Shaping a nanobody against a Ni,Fe-hydrogenase maturation factor

The target was a Ni,Fe-hydrogenase maturation factor from Synergistales: MKVFIAGFGNPFREDDSVGLQLAPQIAEWLEEEGFEVNLWIGQQLLPELAYDLEGAEIALFIDADMRELPEGYMLENVLSDAALEGLNIHSMGPAWLLSLMDRLEIPKPEAWLLSISGYSFDFSETLTEQCSLNAHKAEEAFKKWWKQRKGGSSCVK

The starting nanobody, numbered sequentially like the target, was: QVQLQESGGGLVQAGGSLRLSCAASGNDIDVYAMGWYRQAPGKEREFVAGIDPASADYADSVKGRFTISRDNAKNTVYLQMNSLKPEDTAVYYCAAFIIFAATWYWGQGTQVTVSS

Backbone model:
Amino acid sequence: MKVFIAGFGNPFREDDSVGLQLAPQIAEWLEEEGFEVNLWIGQQLLPELAYDLEGAEIALFIDADMRELPEGYMLENVLSDAALEGLNIHSMGPAWLLSLMDRLEIPKPEAWLLSISGYSFDFSETLTEQCSLNAHKAEEAFKKWWKQRKGGSSCVK
Amino acid sequence: QVQLQESGGGLVQAGGSLRLSCAASGNDIDVYAMGWYRQAPGKEREFVAGIDPASADYADSVKGRFTISRDNAKNTVYLQMNSLKPEDTAVYYCAAFIIFAATWYWGQGTQVTVSS
């Protein structure tokens, strides 16, 4: 099974970098579990990622969220949305990218968004303590979620 | 091991210019972003400028005076500092974000002193 991991954020803006930090950790864990992983990190989605996603069975997008989420994170399934196809990529998330894949007739992966609550977005290189805690909780929740679905999927480990 | 080496600091008169350089070296490094931070005596370290594949960012206090640029082939970042002011006096630190480590590496710093 091929997995695509995308981490987003501005590396210079404190909690906005959480996706850039968490994505490599999740990718490493999935590789240790025996999966083929493609890791991408960047500040924003690019249309070219539609081609990089080709052949992935699962895609995970990891990003900071300005909202205070109930558990400090949220993992949610992402579907394409035709209403978003005409919008600027800079204002759009993973749903826009999946819609682009539909328009290009590229088979889409099963897509998920892992959102991490952030608290400060000033210029700093370190996460706030709470955002760091949220990222740890999110990582542990992702591992549990993955293992539970692995029992119902064809994935080996 | 990743190492960052700053150069180009020194003493300059107010209104003058300096160009800082920072080279990242090490085995199998994949440098995603590079930037500059500074720390004046008795103050906390603050962001100056940063560059990644998408854009360059600047602190408000240096916009229009400082320009960051990068030579990817050399893993080197530059900071062109124009119209320098006494308040720009600080130790300037280079930083690089390394993908595999998912964290920042820091140089040892270079002193910039702007006299009035």

Nothing here rests on binding measurements; every structure and outcome is a prediction.

The first candidate changed the binder's Ala54 to Val, at a CDR2 position resting against the target's Gln43. Computed binding went down, and the starting sequence remained the working design. No reliable bound arrangement emerged, so we can only guess that branched valine crowded this spot.

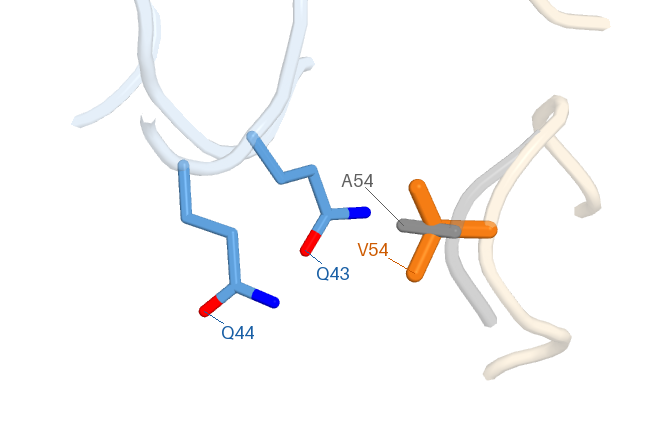
Ala54 to Val near target Gln43 and Gln44, with the old side chain gray, the new one orange and target residues blue. Only one of the repeated predictions is pictured each time, with dashes for its possible hydrogen bonds; a bond that most other predictions lack is treated as absent in the text.

Next came Ile51 to Trp, also in CDR2, where isoleucine only grazed the target's Phe12. This was expected to hurt, and was dropped. The nanobody could not be placed with confidence; perhaps tryptophan's double ring fitted poorly there.

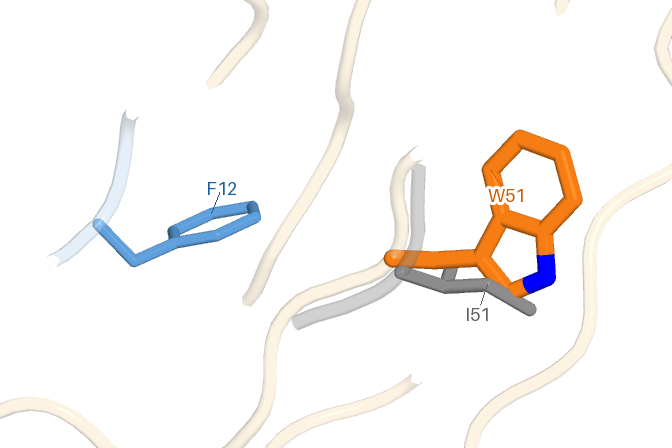
Ile51 to Trp beside target Phe12.

We then come to Pro53 to Asp in CDR2, with Phe100 to Arg in CDR3. Neither old residue had lasting contact with the target. Computed binding went up sharply, and this became the working design. Arg100 formed a salt bridge with Glu31 on a target helix and lay against Leu39, while the binder's Tyr32 gained contact with Leu20, and its Phe97 with Pro11. Asp53 made no consistent contact. Arginine's long, positively charged side chain plausibly suited an acid beside a hydrophobic residue, though neither replacement was tested alone.

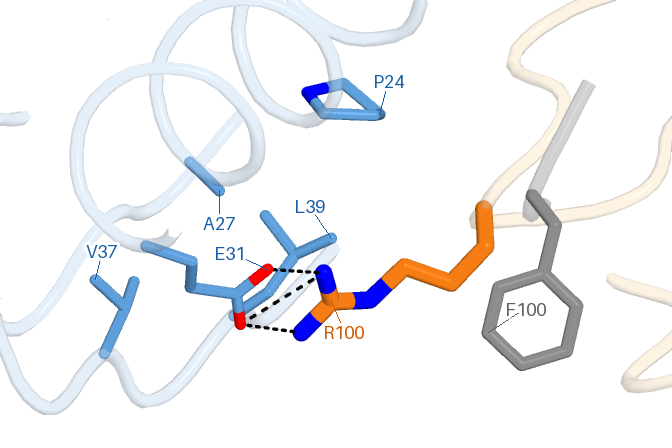
Phe100 to Arg with target Pro24, Ala27, Glu31, Val37 and Leu39.

Another candidate combined Gly50 to Leu, Ile99 to Thr and Ala102 to Ser. Gly50 had brushed the target's Phe12; in CDR3, Ile99 had leaned on Ile41, and Ala102 on Gln21 and Pro24. The result was expected to be a much weaker binder and was discarded. Its placement was uncertain. Bulk at position 50 or hydroxyls near nonpolar surface could have been responsible.

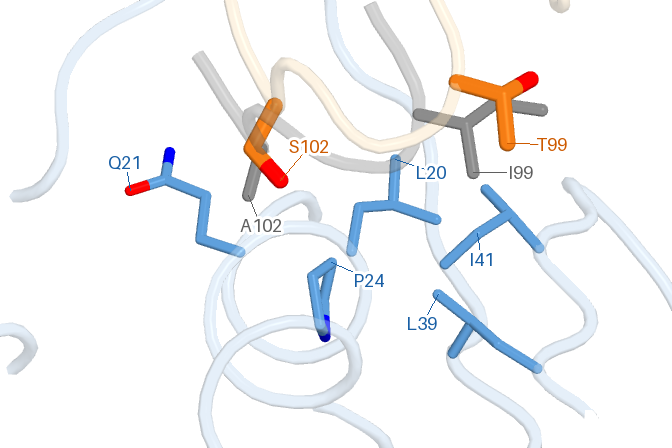
Ala102 to Ser and Ile99 to Thr with target Leu20, Gln21, Pro24, Leu39 and Ile41.

Gly35 to Leu, Asp52 to Ser and Ser55 to His came together. Gly35, in CDR1, had skimmed the target's Phe12, Asp52 had touched and hydrogen-bonded to Gln43, and Ser55 had just reached Gln43. Computed binding went down, so the working design stood. Yet Leu35 and Ser52 met Phe12, Ser52 kept the hydrogen bond, and His55 lay against Gln43. Elsewhere, the binder's Tyr37 bonded to Glu125 and its Asp57 reached Phe12, while Phe97 lost Pro11. These mostly added contacts did not explain the decline.

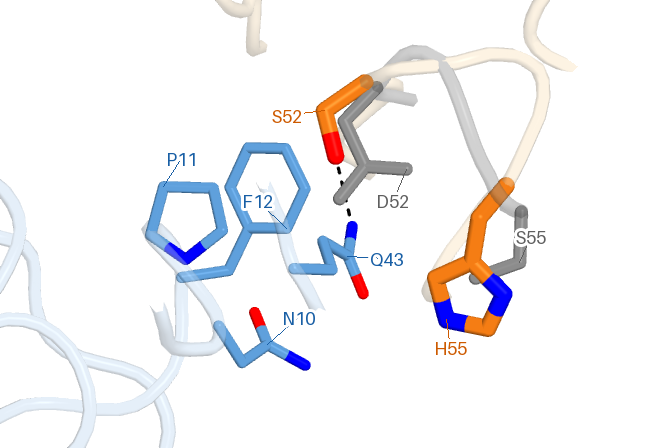
Asp52 to Ser and Ser55 to His with target Asn10, Pro11, Phe12 and Gln43.

The following candidate carried Ile51 to Val, Ala102 to His and Trp104 to Asp. Ile51 had been marginal to the target's Phe12, Ala102 had sat against Gln21 and Pro24, and Trp104, in CDR3, had covered Pro11, Phe12 and Glu125. The set was expected to hurt badly and was abandoned. No trustworthy complex emerged. Putting an acid beside hydrophobic rings and a glutamate seems unfavorable, but histidine may also have crowded the helix.

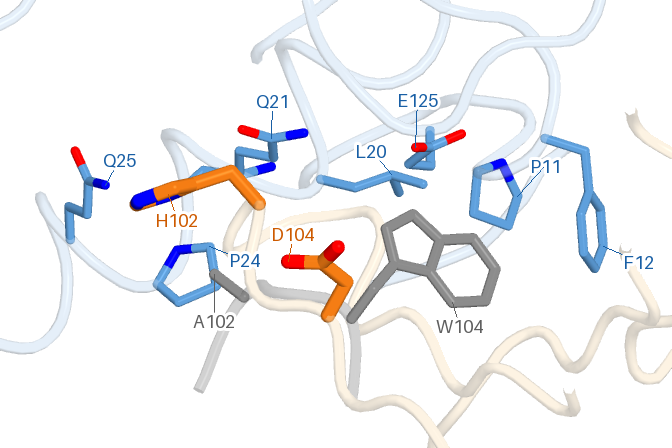
Ala102 to His and Trp104 to Asp, overlaid on the earlier design's pose, with target Pro11, Phe12, Gln21, Pro24 and Glu125.

Those positions near the target's Phe12 and its Gln21 and Pro24 changed again, with Ile51 to Tyr and Ala102 to Gly. This candidate was expected to be a stronger binder and became the working design. Tyr51 still only grazed Phe12, and Gly102 lightly touched Leu20, Gln21 and Pro24. Glycine may have let CDR3 settle more comfortably along the helix, but the contacts revealed no clear cause.

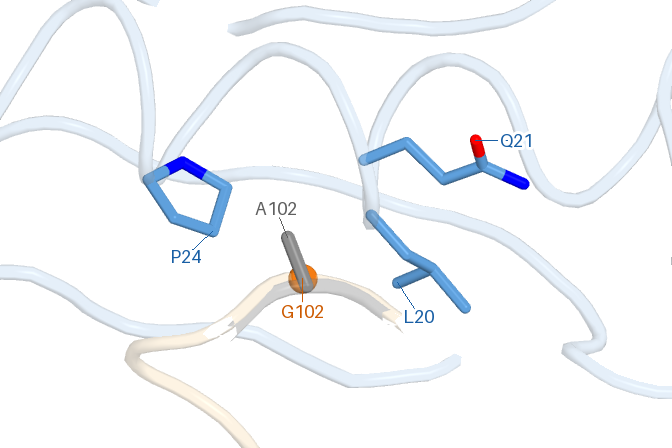
Ala102 to Gly facing target Leu20, Gln21 and Pro24.

Then came Asp53 to Asn and Gly102 to Lys. Asp53 by now brushed the target's Gly42 and Gln43, while Gly102 skimmed the helix. Computed binding went down steeply, and neither replacement was kept. The binding arrangement was unresolved. Lysine may have been too long for the space, or the charge at position 53 may have mattered.

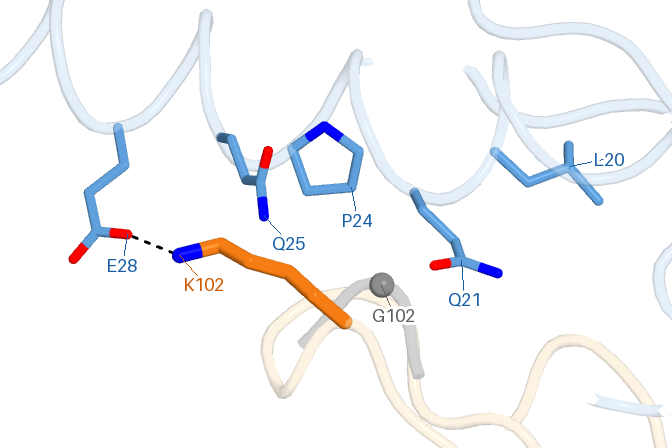
Gly102 to Lys with target Leu20, Gln21, Pro24, Gln25 and Glu28.

Ile99 to Ala was tried alone, at the position touching Ile41 on a target strand. Computed binding was essentially unchanged, and the working design kept isoleucine. Alanine still reached Ile41, suggesting that a methyl group was enough.

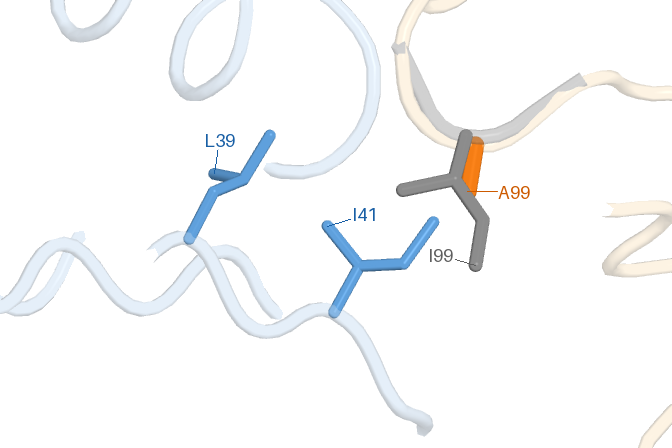
Ile99 to Ala near target Leu39 and Ile41.

Asp52 to Ser returned by itself, replacing a hydrogen-bond partner of the target's Gln43. This replacement was expected to help, and it entered the working design. Serine preserved the bond and added contact with Pro11, while neighboring Asp53 settled against Gln43. A smaller, neutral partner probably let CDR2 fit more closely. In hindsight, the earlier decline with Ser52 more likely came from its companions.

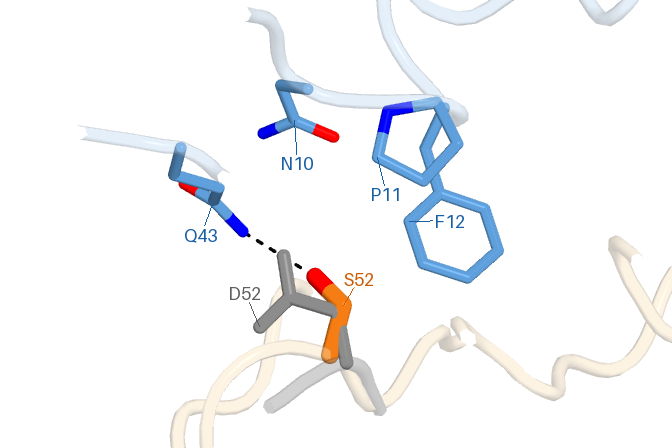
Asp52 to Ser with target Asn10, Pro11, Phe12 and Gln43.

Tyr51 to Ile was paired with Ser55 to Ile; the old residues had faint contact with the target's Phe12 and Gln43, respectively. Computed binding held about level, so neither was adopted. Both isoleucines stayed peripheral, and Asp53 lost its snug fit against Gln43. Tyrosine at 51 therefore seemed dispensable.

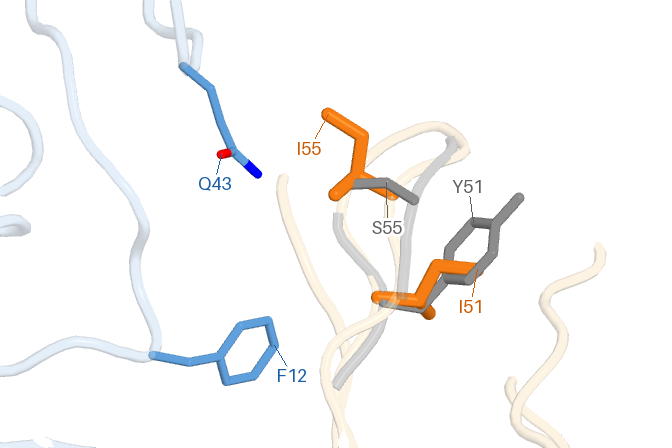
Ser55 to Ile and Tyr51 to Ile with target Phe12 and Gln43.

Ser55 to Ile, at the edge of the target's Gln43, also accompanied Ile29 to Tyr, at a CDR1 position without persistent contact. Little change in binding was expected, and the working design stayed. Tyr29 found no partner and Ile55 only brushed Gln43. Ser52 gained a backbone hydrogen bond to Gln43 while Trp104 lost Glu125, possibly an even trade.

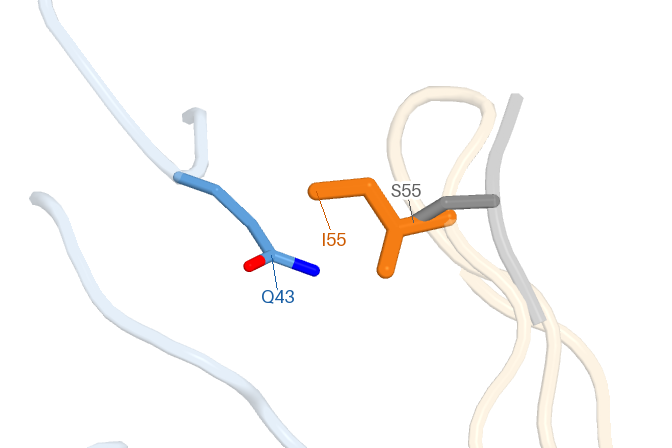
Ser55 to Ile beside target Gln43.

Another pair was Gly35 to Tyr and Asp53 to Asn. Gly35 had little contact with the target's Phe12, whereas Asp53 lay against Gln43 and hydrogen-bonded to its backbone. A far weaker binder was expected, and the pair was rejected. No dependable placement was found. Both candidates with Asn53 had fared poorly, as had both that enlarged Gly35, so either lost charge or crowding could have contributed.

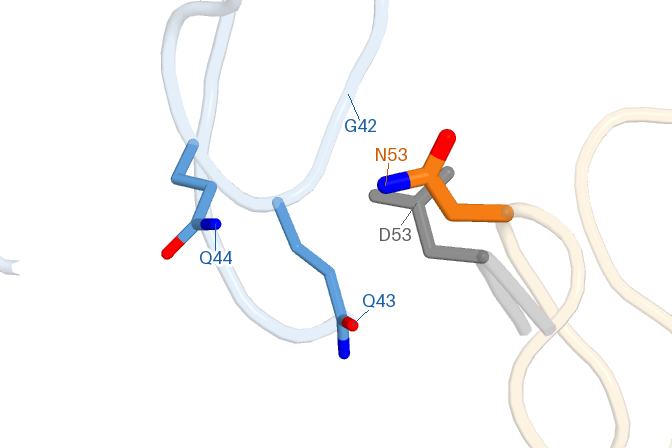
Asp53 to Asn with target Gly42, Gln43 and Gln44.

Tyr32 to Lys came with Tyr51 to Met. Tyr32, in CDR1, had nestled among the target's Pro11, Leu20, Ile41 and Gly42, hydrogen-bonding to the backbones of Gly9 and Gln43; Tyr51 had grazed Phe12. Computed binding went down by a large margin, and both tyrosines stayed. Lys32 retained only Ile41 and Gly42, Met51 remained marginal, and Asp53 lost its hold on Gln43. The likeliest cause was exchanging an aromatic ring for a flexible, charged chain in a largely nonpolar site.

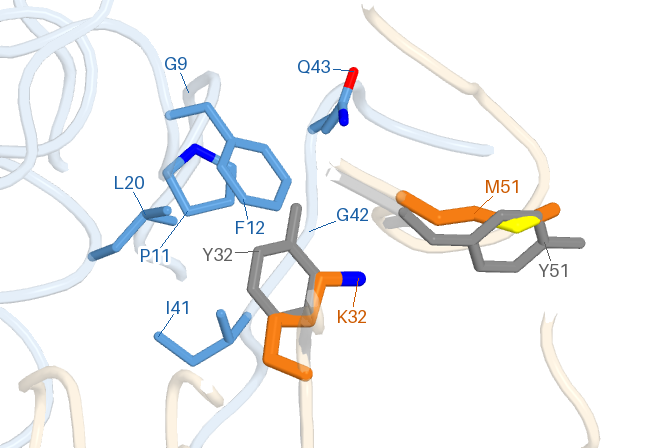
Tyr32 to Lys and Tyr51 to Met with target Gly9, Pro11, Phe12, Leu20, Ile41, Gly42 and Gln43.

Ser55 to Ile and Ile99 to Ala reappeared alongside Trp104 to Phe. Ser55 had skimmed the target's Gln43, Ile99 had touched Ile41, and Trp104 had spanned Pro11, Phe12 and Glu125. Computed binding went up, making this the working design. Ile55 now rested on Gln43, Ala99 kept Ile41, and Phe104 kept Pro11 and Phe12 without Glu125. The binder's Tyr37 gained Phe12 and Ser52 gained a backbone bond to Gln43, while Phe97 lost Gln21. Since the other replacements had appeared in neutral candidates, the smaller ring may have improved the fit, but it was never isolated.

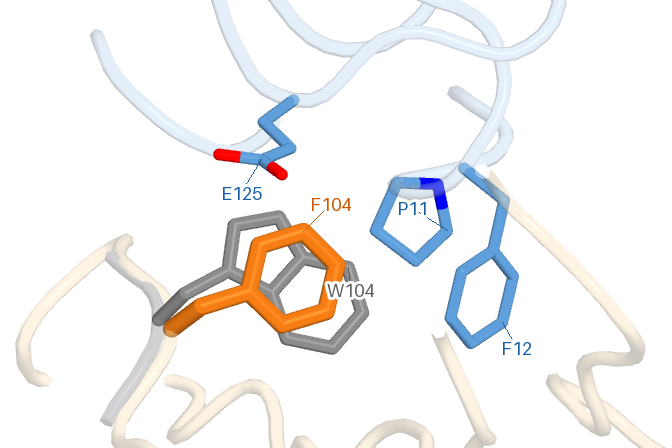
Trp104 to Phe with target Pro11, Phe12 and Glu125.

Tyr32 to Phe was combined with Phe97 to Trp. Tyr32 had filled its hydrophobic site and bonded to the target's backbone, and Phe97, in CDR3, had contacted Pro11 and Leu20. Computed binding scarcely moved, so the working design was retained. Phe32 kept the nonpolar contacts without the hydrogen bonds, and Trp97 added Gln21. Either the ring mattered more than its hydroxyl, or a gain offset a loss.

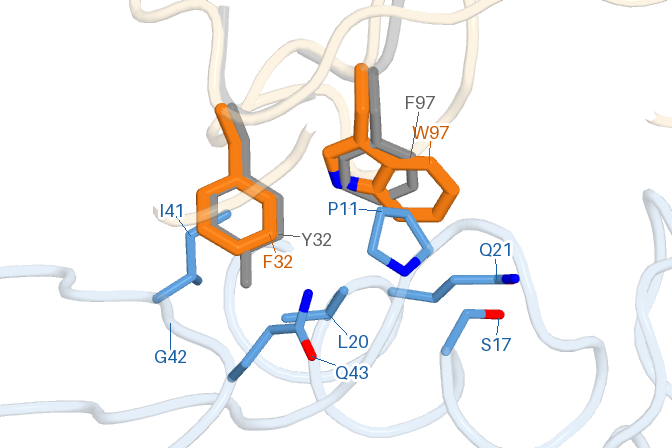
Tyr32 to Phe and Phe97 to Trp with target Pro11, Leu20, Gln21, Ile41, Gly42 and Gln43.

The best design, expected to be a much stronger binder than the start, carried Tyr51, Ser52, Asp53, Ile55, Ala99, Arg100, Gly102 and Phe104: QVQLQESGGGLVQAGGSLRLSCAASGNDIDVYAMGWYRQAPGKEREFVAGYSDAIADYADSVKGRFTISRDNAKNTVYLQMNSLKPEDTAVYYCAAFIARAGTFYWGQGTQVTVSS

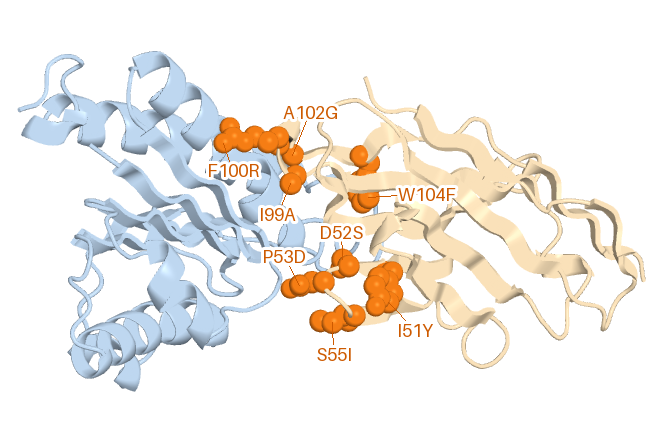
The whole final complex, with the target pale blue, the binder pale orange and side chains that differ from the start as orange spheres.

For this target, the predictions favored aromatic binder residues over a hydrophobic center. Tyr32 and Phe97 covered the target's Pro11 and Leu20, while Phe104 and framework Tyr37 and Phe47 surrounded Phe12. Alanine at 99 sufficed against Ile41. Around the target's Gln43, they favored a small hydrogen-bonding Ser52 beside Asp53, with room for Ile55. Complementary charges completed the modelled interface, pairing the binder's Arg100, Asp57 and Arg45 with the target's Glu31, Arg13 and Glu125, respectively.

The predictions argued against Trp at binder position 51 and Val at 54. More tentatively, because these replacements came in combinations, they favored keeping glycine at 35, 50 and 102, and avoiding Asn at 53 or a charge in place of the rings at 32 and 104.